# Substitutions in a minibinder against a Sulfurovaceae M22 glycoprotease

The binder covered a mostly helical surface of the peptidase M22 glycoprotease from Sulfurovaceae. One target helix carried several glutamates, a second was rich in leucine and other nonpolar residues, and loops bordered the site.

Target sequence: MSGALPKRTLVINPISSPLQFALYEGNELKEQWEREGYASELLLPELERRLESGLDEILYVNGPGSQMGIKLTYIALETLHLLRGIPFGAVSAFALNDGRPLKAMGRLYFVKEKETIITQPLEETIAQEFSFPSTLDALEREPGNRPDYRLPAV

Starting binder, 63 residues: SELRKFLKALREYLRLLERNPGDSDIFRDPDFIREFFSGFDFSGFDEEIIDHLIDLVNFFPPR

Modelled complex:
């Protein structure tokens, strides 16, 4: 581990509207911001801007959640990795909302039960709020960086 | 730079995907993707990058 300069990690939440971003230096949250608009319009310019100031790693929320936002983010990050060698990883959407139900479609929600994610209807509307922790270590990383398609029909 | 030109083309492609979610089969077709990127003026990129992009886009299920 280098002791000269802190590692700079960008975290992207593409399942939120507005899109959410956080920058960590080492383990410390330094900046967070939101961008209203289409992911296709916002994602690559934001990435390019932060790459210019230096990034060591990128994390993204890989789901479950908005499939279009996740798809666009994964394509962008994998392409940047291929072209520039920037490593990227994933965190679960449940890591940013204290494990509360995540909106899927209509009345359907993704619900985390133990180690399983199921889809079920709920009678009440659950507020969809995501927050970045003050420390990067509080974000539990997924074992891989692929979108979360581990949710079969239950 | 060539990276910037490619990212601009990629941005336009992602816009097609986002604005046309019901037509994803059309826009993820390998022939369409090759034709789309052949229309942009950038050099230094080979077919391997486009082949990889085709694989990435088709990793996702239709819809």
């Amino acid at each position: 581990m280098s002791g000269a300069l802190p590692k700079r990690t960008l975290v992207i939440n593409p399942i939120s509207s507005p899109l959410q971003f956080a920058l960590y230096e080492g383990n410390e949250l330094k900046e967070q911001w939101e961008r209203e608009g289409y992911a296709s319009e916002l994602l690559l310019p934001e990435l390019e801007r932060r790459l210019e100031s230096g990034l060591d790693e990128i994390l993204y929320v890989n789901g479950p959640g908005s499939q279009m936002g996740i798809k666009l983010t994964y394509i962008a990050l994998e392409t940047l990795h291929l072209l520039r060698g920037i490593p990227f990883g994933a965190v679960s959407a449940f890591a940013l909302n204290d494990g509360r139900p995540l909106k899927a479609m209509g009345r359907l929600y993704f619900v985390k039960e133990k180690e399983t994610i199921i889809t079920q209807p709920l009678e009440e509307t659950i507020a969809q709020e995501f927050s970045f922790p003050s420390t990067l270590d509080a974000l539990e990383r997924e074992p891989g960086n692929r979108p979360d398609y581990r949710l079969p029909a239950v | 730079s060539e990276l910037r030109k490619f990212l601009k083309a990629l941005r336009e492609y992602l816009r097609l995907l986002e604005r046309n979610p019901g037509d994803s089969d059309i826009f993820r077709d390998p022939d369409f993707i090759r034709e789309f990127f052949s229309g942009f003026d950038f050099s230094g990129f080979d077919e391997e990058i486009i082949d990889h992009l085709i694989d990435l886009v088709n990793f996702f299920p239709p819809r």

Binder helix 1 lay across both target helices, with its arginines near target E41, E48 and E52. Binder helix 3 and the following loop covered the target from K71 to L83 and reached the loop around R146.

Each variant was made from the working design, the best so far, and compared with it. All structures and rankings were computed predictions, and none was measured at the bench.

## 1. Variant R19->K, F36->L, P62->W

With R19->K, F36->L and P62->W, the binder ranked better than the start and became the working design. In the terminal loop, P62 had made no lasting contact, whereas W62 lay against target M68, K71 and I75. K19 gave up the arginine's contact with target Y38 and salt bridge to E41, and position 36 stayed out of the interface. The broad indole ring, suited to covering nonpolar side chains, was the likeliest source of the gain, although it was not tested alone.

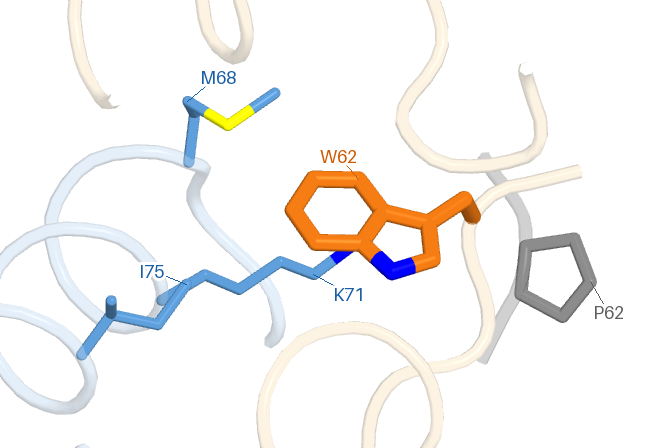
P62->W beside target M68, K71 and I75, with the old side chain gray, the new one orange and target residues blue. Here and below, any dashes link polar atoms that lie close in one sampled model; some don't hold up in repeat predictions, and the text doesn't count them.

## 2. Variant L3->F, F60->Q, R63->D

The combination of L3->F, F60->Q and R63->D ranked worse. F3 extended helix 1's reach to target L80 and L83, and R63 had been marginal. Loop residue F60, however, had nestled among target K71, Y74, I75 and P147, and glutamine held none of them. Losing that ring probably outweighed any benefit at position 3.

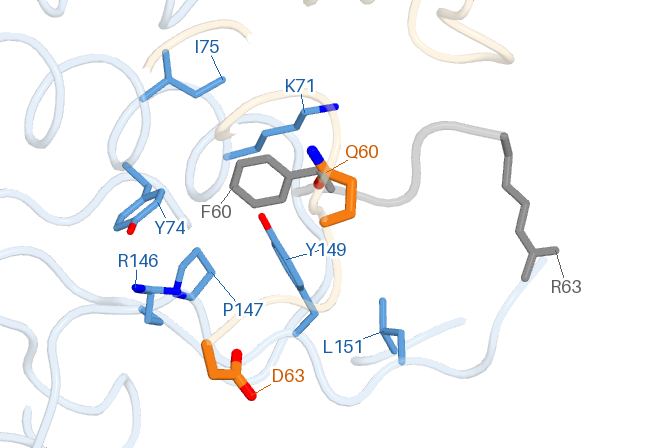
F60->Q and R63->D near target K71, Y74, I75, P147 and L151.

## 3. Variant K19->R, H52->R, L56->A

A variant carrying K19->R, H52->R and L56->A ranked worse. R19 recovered its salt bridge to target E41. In helix 3, R52 paired with target E78 but lost the histidine's packing and hydrogen bonding to T79, while A56 no longer reached target E78. The added charge pairs apparently did not make up for a looser fit.

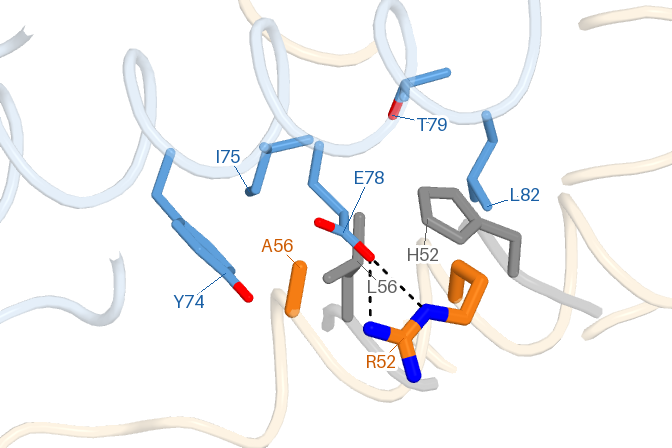
H52->R and L56->A with target Y74, I75, E78, T79 and L82.

## 4. Variant L3->F, R4->K, L10->F

The helix 1 substitutions L3->F, R4->K and L10->F ranked better together and were carried forward. F3 added target L51 and L80 to the existing contact with R84. F10 kept target L44 and T79 and gained I75 and A76. K4 lost the arginine's salt bridges to target E48 and E52. The larger rings plausibly filled the space between the target helices more fully, but the individual contributions were not separated.

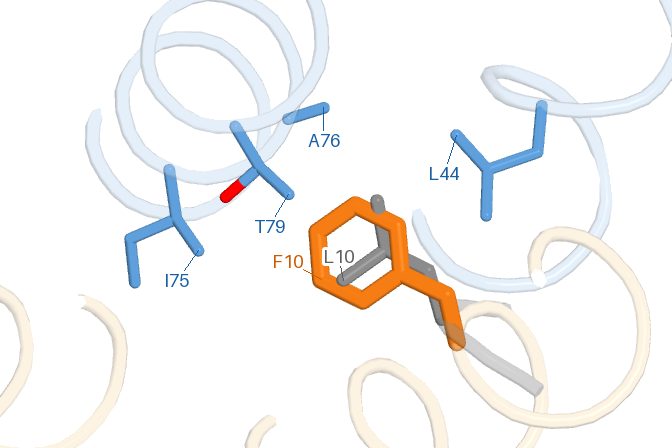
L10->F among target L44, I75, A76 and T79.

## 5. Variant H52->K, F60->Q, R63->D

After H52->K, F60->Q and R63->D, the design ranked far worse. K52 formed a salt bridge with target E78 but lost the hydrogen bond to T79, and Q60 only grazed target K71. Position 63 remained peripheral. Binder P61 also lost its backbone hydrogen bond to target K71, and W62 left target M68, suggesting that the terminal loop had loosened.

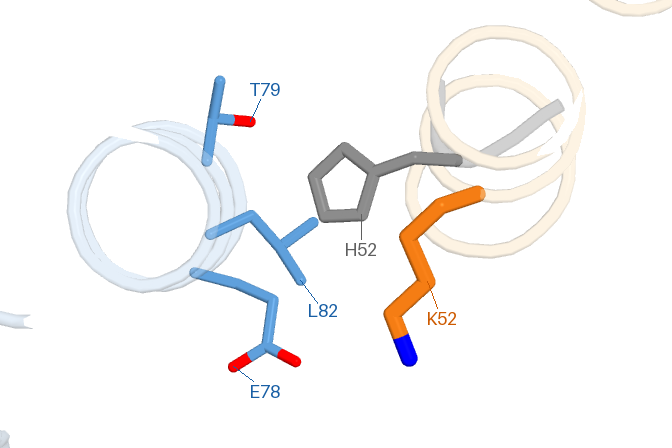
H52->K beside target E78, T79 and L82.

## 6. Variant R15->N, I49->V, R63->D

R15->N, I49->V and R63->D left the ranking about the same, and the working design was retained. N15 replaced a salt bridge to target E41 with hydrogen bonds to S40 and E41, so a neutral polar group seemed adequate there. The shorter V49 only brushed target L82 and L83, and D63 had no stable partner. This tolerance suggested that R63->D had not driven the earlier declines.

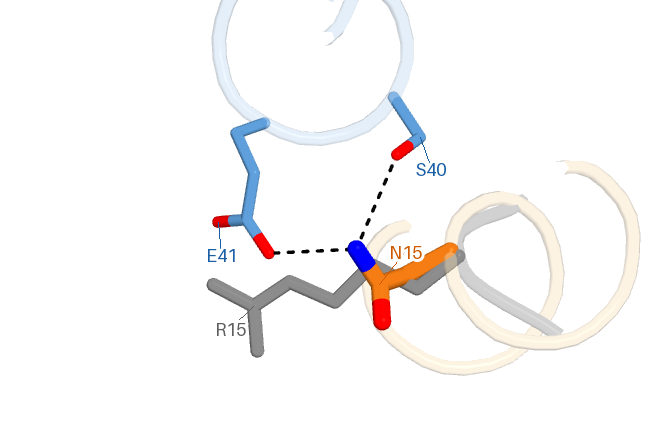
R15->N next to target S40 and E41.

## 7. Variant S38->G, L56->I, F60->Q

The binder with S38->G, L56->I and F60->Q ranked far worse. Q60 again lost the phenylalanine's contacts, and binder W62 came away from target M68 and K71. I56 kept target I75 and E78 but not Y74. Binder position 38 lay outside the interface, although glycine could have made its loop more flexible. The pattern suggested that F60 also helped seat its neighbors.

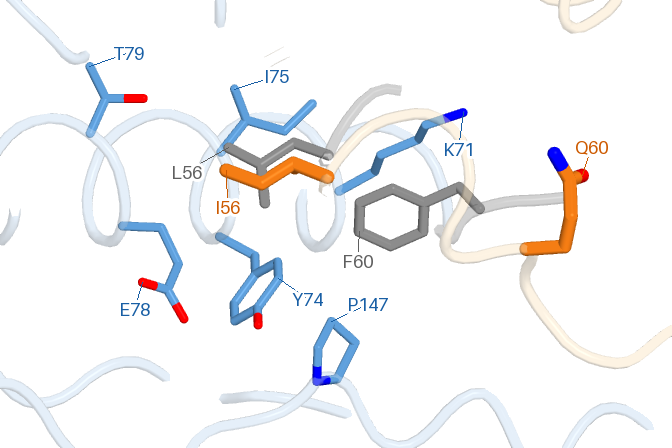
L56->I and F60->Q with target K71, Y74, I75, E78 and P147.

## 8. Variant F10->L, F59->E, W62->I

Together, F10->L, F59->E and W62->I ranked far worse. Each removed an aromatic ring. L10 lost target I75 and A76, I62 lost target I75, and E59 exchanged packing against target Y74, R146 and P147 for a salt bridge to R146. Binder F60 also slipped off target I75, so poorer coverage of this nonpolar patch was a likely cause.

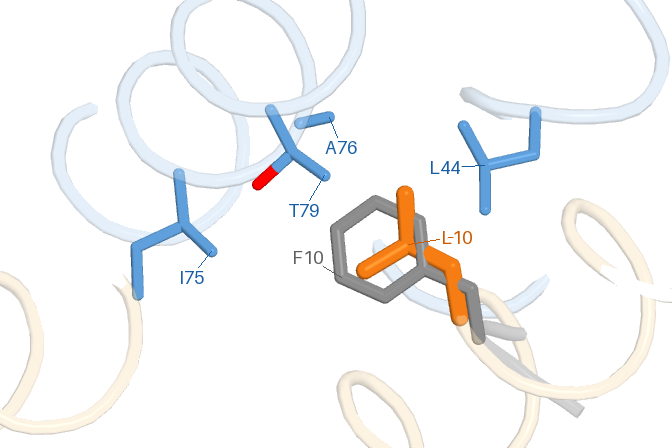
F10->L among target L44, I75, A76 and T79.

## 9. Variant E2->D, H52->K, W62->I

E2->D, H52->K and W62->I produced a variant that ranked far worse. Position 2 was uninvolved before and after. K52 kept none of the histidine's contacts with target E78, T79 and L82, and I62 merely skimmed target K71. Binder R11 and R15 also lost their salt bridges to target E41, suggesting a disturbance that spread to helix 1.

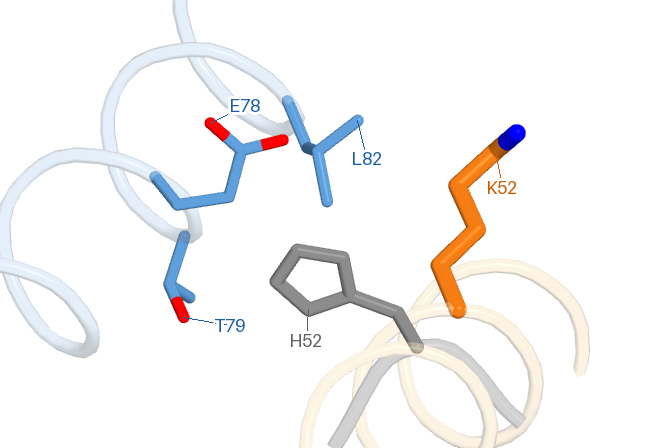
H52->K near target E78, T79 and L82.

## 10. Variant F6->V, R11->W, R15->K

With F6->V, R11->W and R15->K in helix 1, the design ranked far worse. It could not be placed reliably on the target, so its new contacts were unknown. F6 had covered target T79 and L83, and both arginines had paired with target E41. Valine offers less surface and tryptophan no charge, so both patches may have suffered.

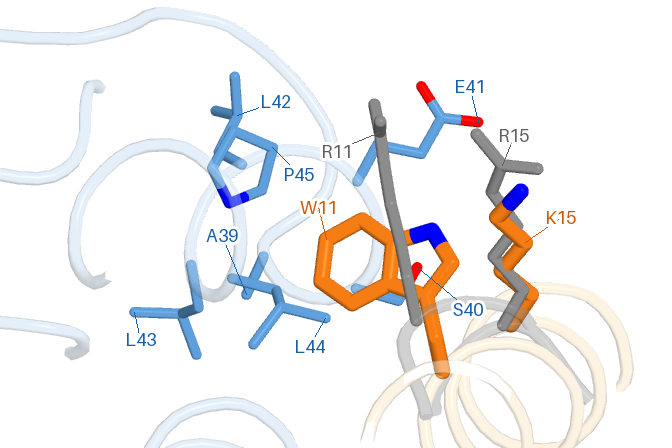
R11->W and R15->K with target S40, E41, L44 and P45.

## 11. Variant F6->L, R11->V, E18->Y

The set F6->L, R11->V and E18->Y ranked far worse, and the prediction gave no dependable arrangement. E18 had hydrogen bonded to target S40, including its backbone, a role for which bulky tyrosine seemed poorly suited. Valine could not reproduce R11's salt bridge to target E41, and L6 lacked the ring that had met target T79 and L83. No single cause could be assigned.

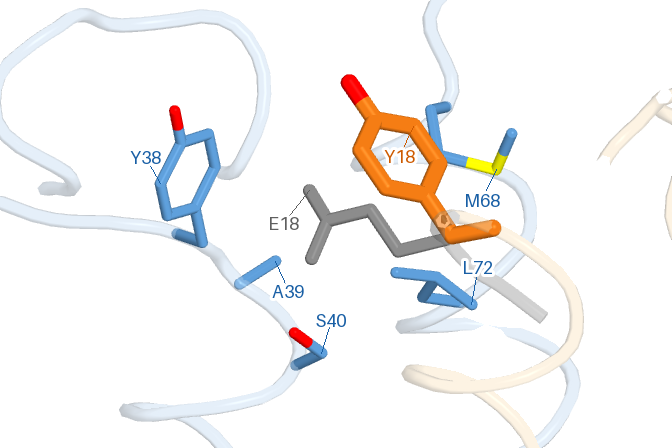
E18->Y near target Y38, S40 and L72, with the variant laid onto the earlier design's pose.

## 12. Variant F3->Q, H52->F, W62->M

Combining F3->Q, H52->F and W62->M gave a binder that ranked far worse. Its position on the target was uncertain. Glutamine put a polar group where F3 had met target L51 and L80, methionine lacked W62's flat surface, and phenylalanine could not supply H52's hydrogen bond to target T79. Any of these could have contributed.

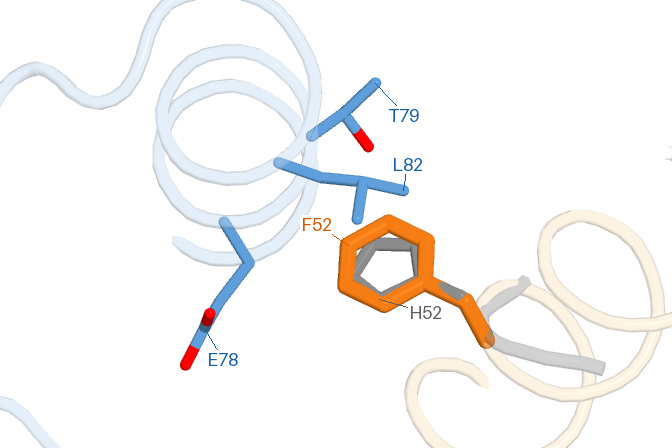
H52->F beside target E78, T79 and L82.

## 13. Variant K4->H, R11->N, L53->D

The K4->H, R11->N and L53->D variant ranked far worse and yielded no trustworthy placement. K4 and L53 had scarcely met the target, whereas R11 had engaged both the side chain and backbone of target E41. Short, neutral asparagine was unlikely to do the same. Aspartate at 53 may also have disturbed the binder's own helix packing.

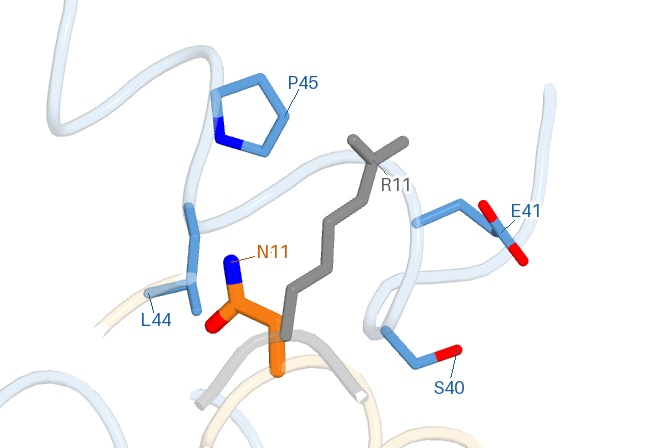
R11->N near target S40, E41, L44 and P45, with the variant superposed on the earlier design's pose.

## 14. Variant H52->K, F60->N, W62->I

When H52->K, F60->N and W62->I were combined, the design ranked far worse. K52 retained only target L82, and N60 found no lasting partner. I62 met target P152 instead of M68, K71 and I75. Without its aromatic residues, the terminal loop appeared to have left its original site.

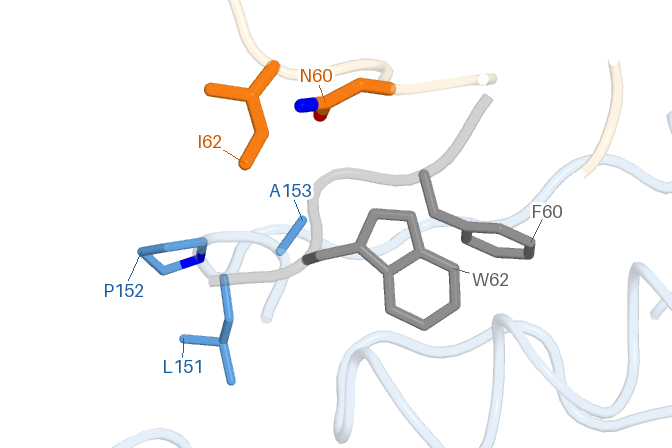
W62->I and F60->N near target L151, P152 and A153, with the old binder laid onto the new pose.

## 15. Variant K4->H, R11->K, L14->V

The design bearing K4->H, R11->K and L14->V ranked worse. H4 gained a hydrogen bond to target E48. K11 kept the salt bridge to target E41 but lost the backbone hydrogen bond and the contact with P45. V14 touched target L72 instead of S40 and L44, and the binder as a whole shifted. Charge alone may not have replaced arginine, although the smaller residue at 14 could equally explain the result.

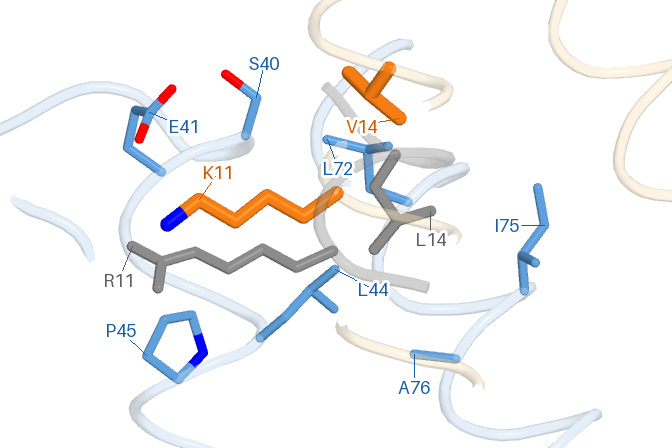
R11->K and L14->V with target S40, E41, L44, P45 and L72.

## 16. Variant I49->L, F60->N, W62->M

Following I49->L, F60->N and W62->M, the binder ranked far worse. L49 lost target L83, N60 only brushed target A153, and M62 made no persistent contact. Binder P61 lost its hydrogen bond to target K71, again consistent with a loop that depended on its rings.

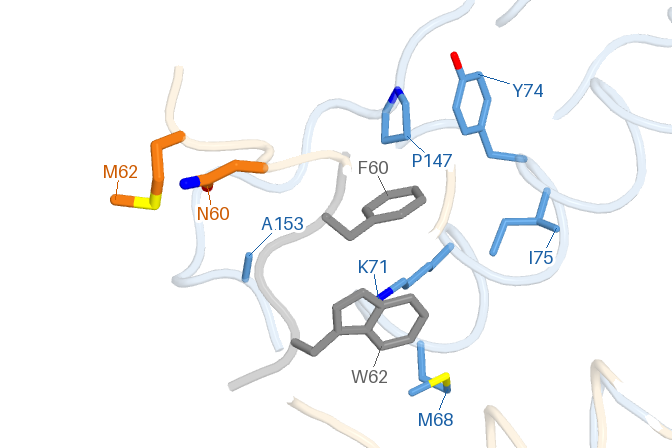
F60->N and W62->M with target M68, K71, Y74, I75, P147 and A153.

## The final design and what the target favors

Variant 4 was the best overall, ranking better than the start with a confidently predicted interface. It carried L3->F, R4->K, L10->F, R19->K, F36->L and P62->W.

Final sequence: SEFKKFLKAFREYLRLLEKNPGDSDIFRDPDFIRELFSGFDFSGFDEEIIDHLIDLVNFFPWR

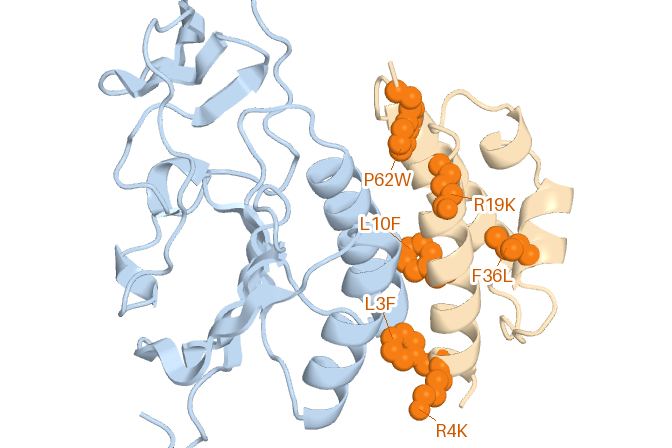
The final complex, with the target pale blue, the binder pale orange and side chains that differ from the start shown as orange spheres.

The predictions favored large aromatic side chains over the target's nonpolar surface. In helix 1, binder F3, F6 and F10 covered the region around target L44, L51, T79 and L83. In the terminal loop, F60 and W62 covered target M68, K71, Y74 and I75. Leucines at binder positions 14 and 56 added further packing.

The favored polar residues made specific hydrogen bonds: binder R11 to target E41, E18 to target S40, and H52 to target T79. Binder positions 4, 15, 19, 49 and 63 tolerated at least some change.

Because substitutions always came in groups, these assignments remain inferences. The predictions argued against polar residues at binder position 60, smaller side chains at 62, and replacement of R11 or H52. They also disfavored trading close packing for a new salt bridge.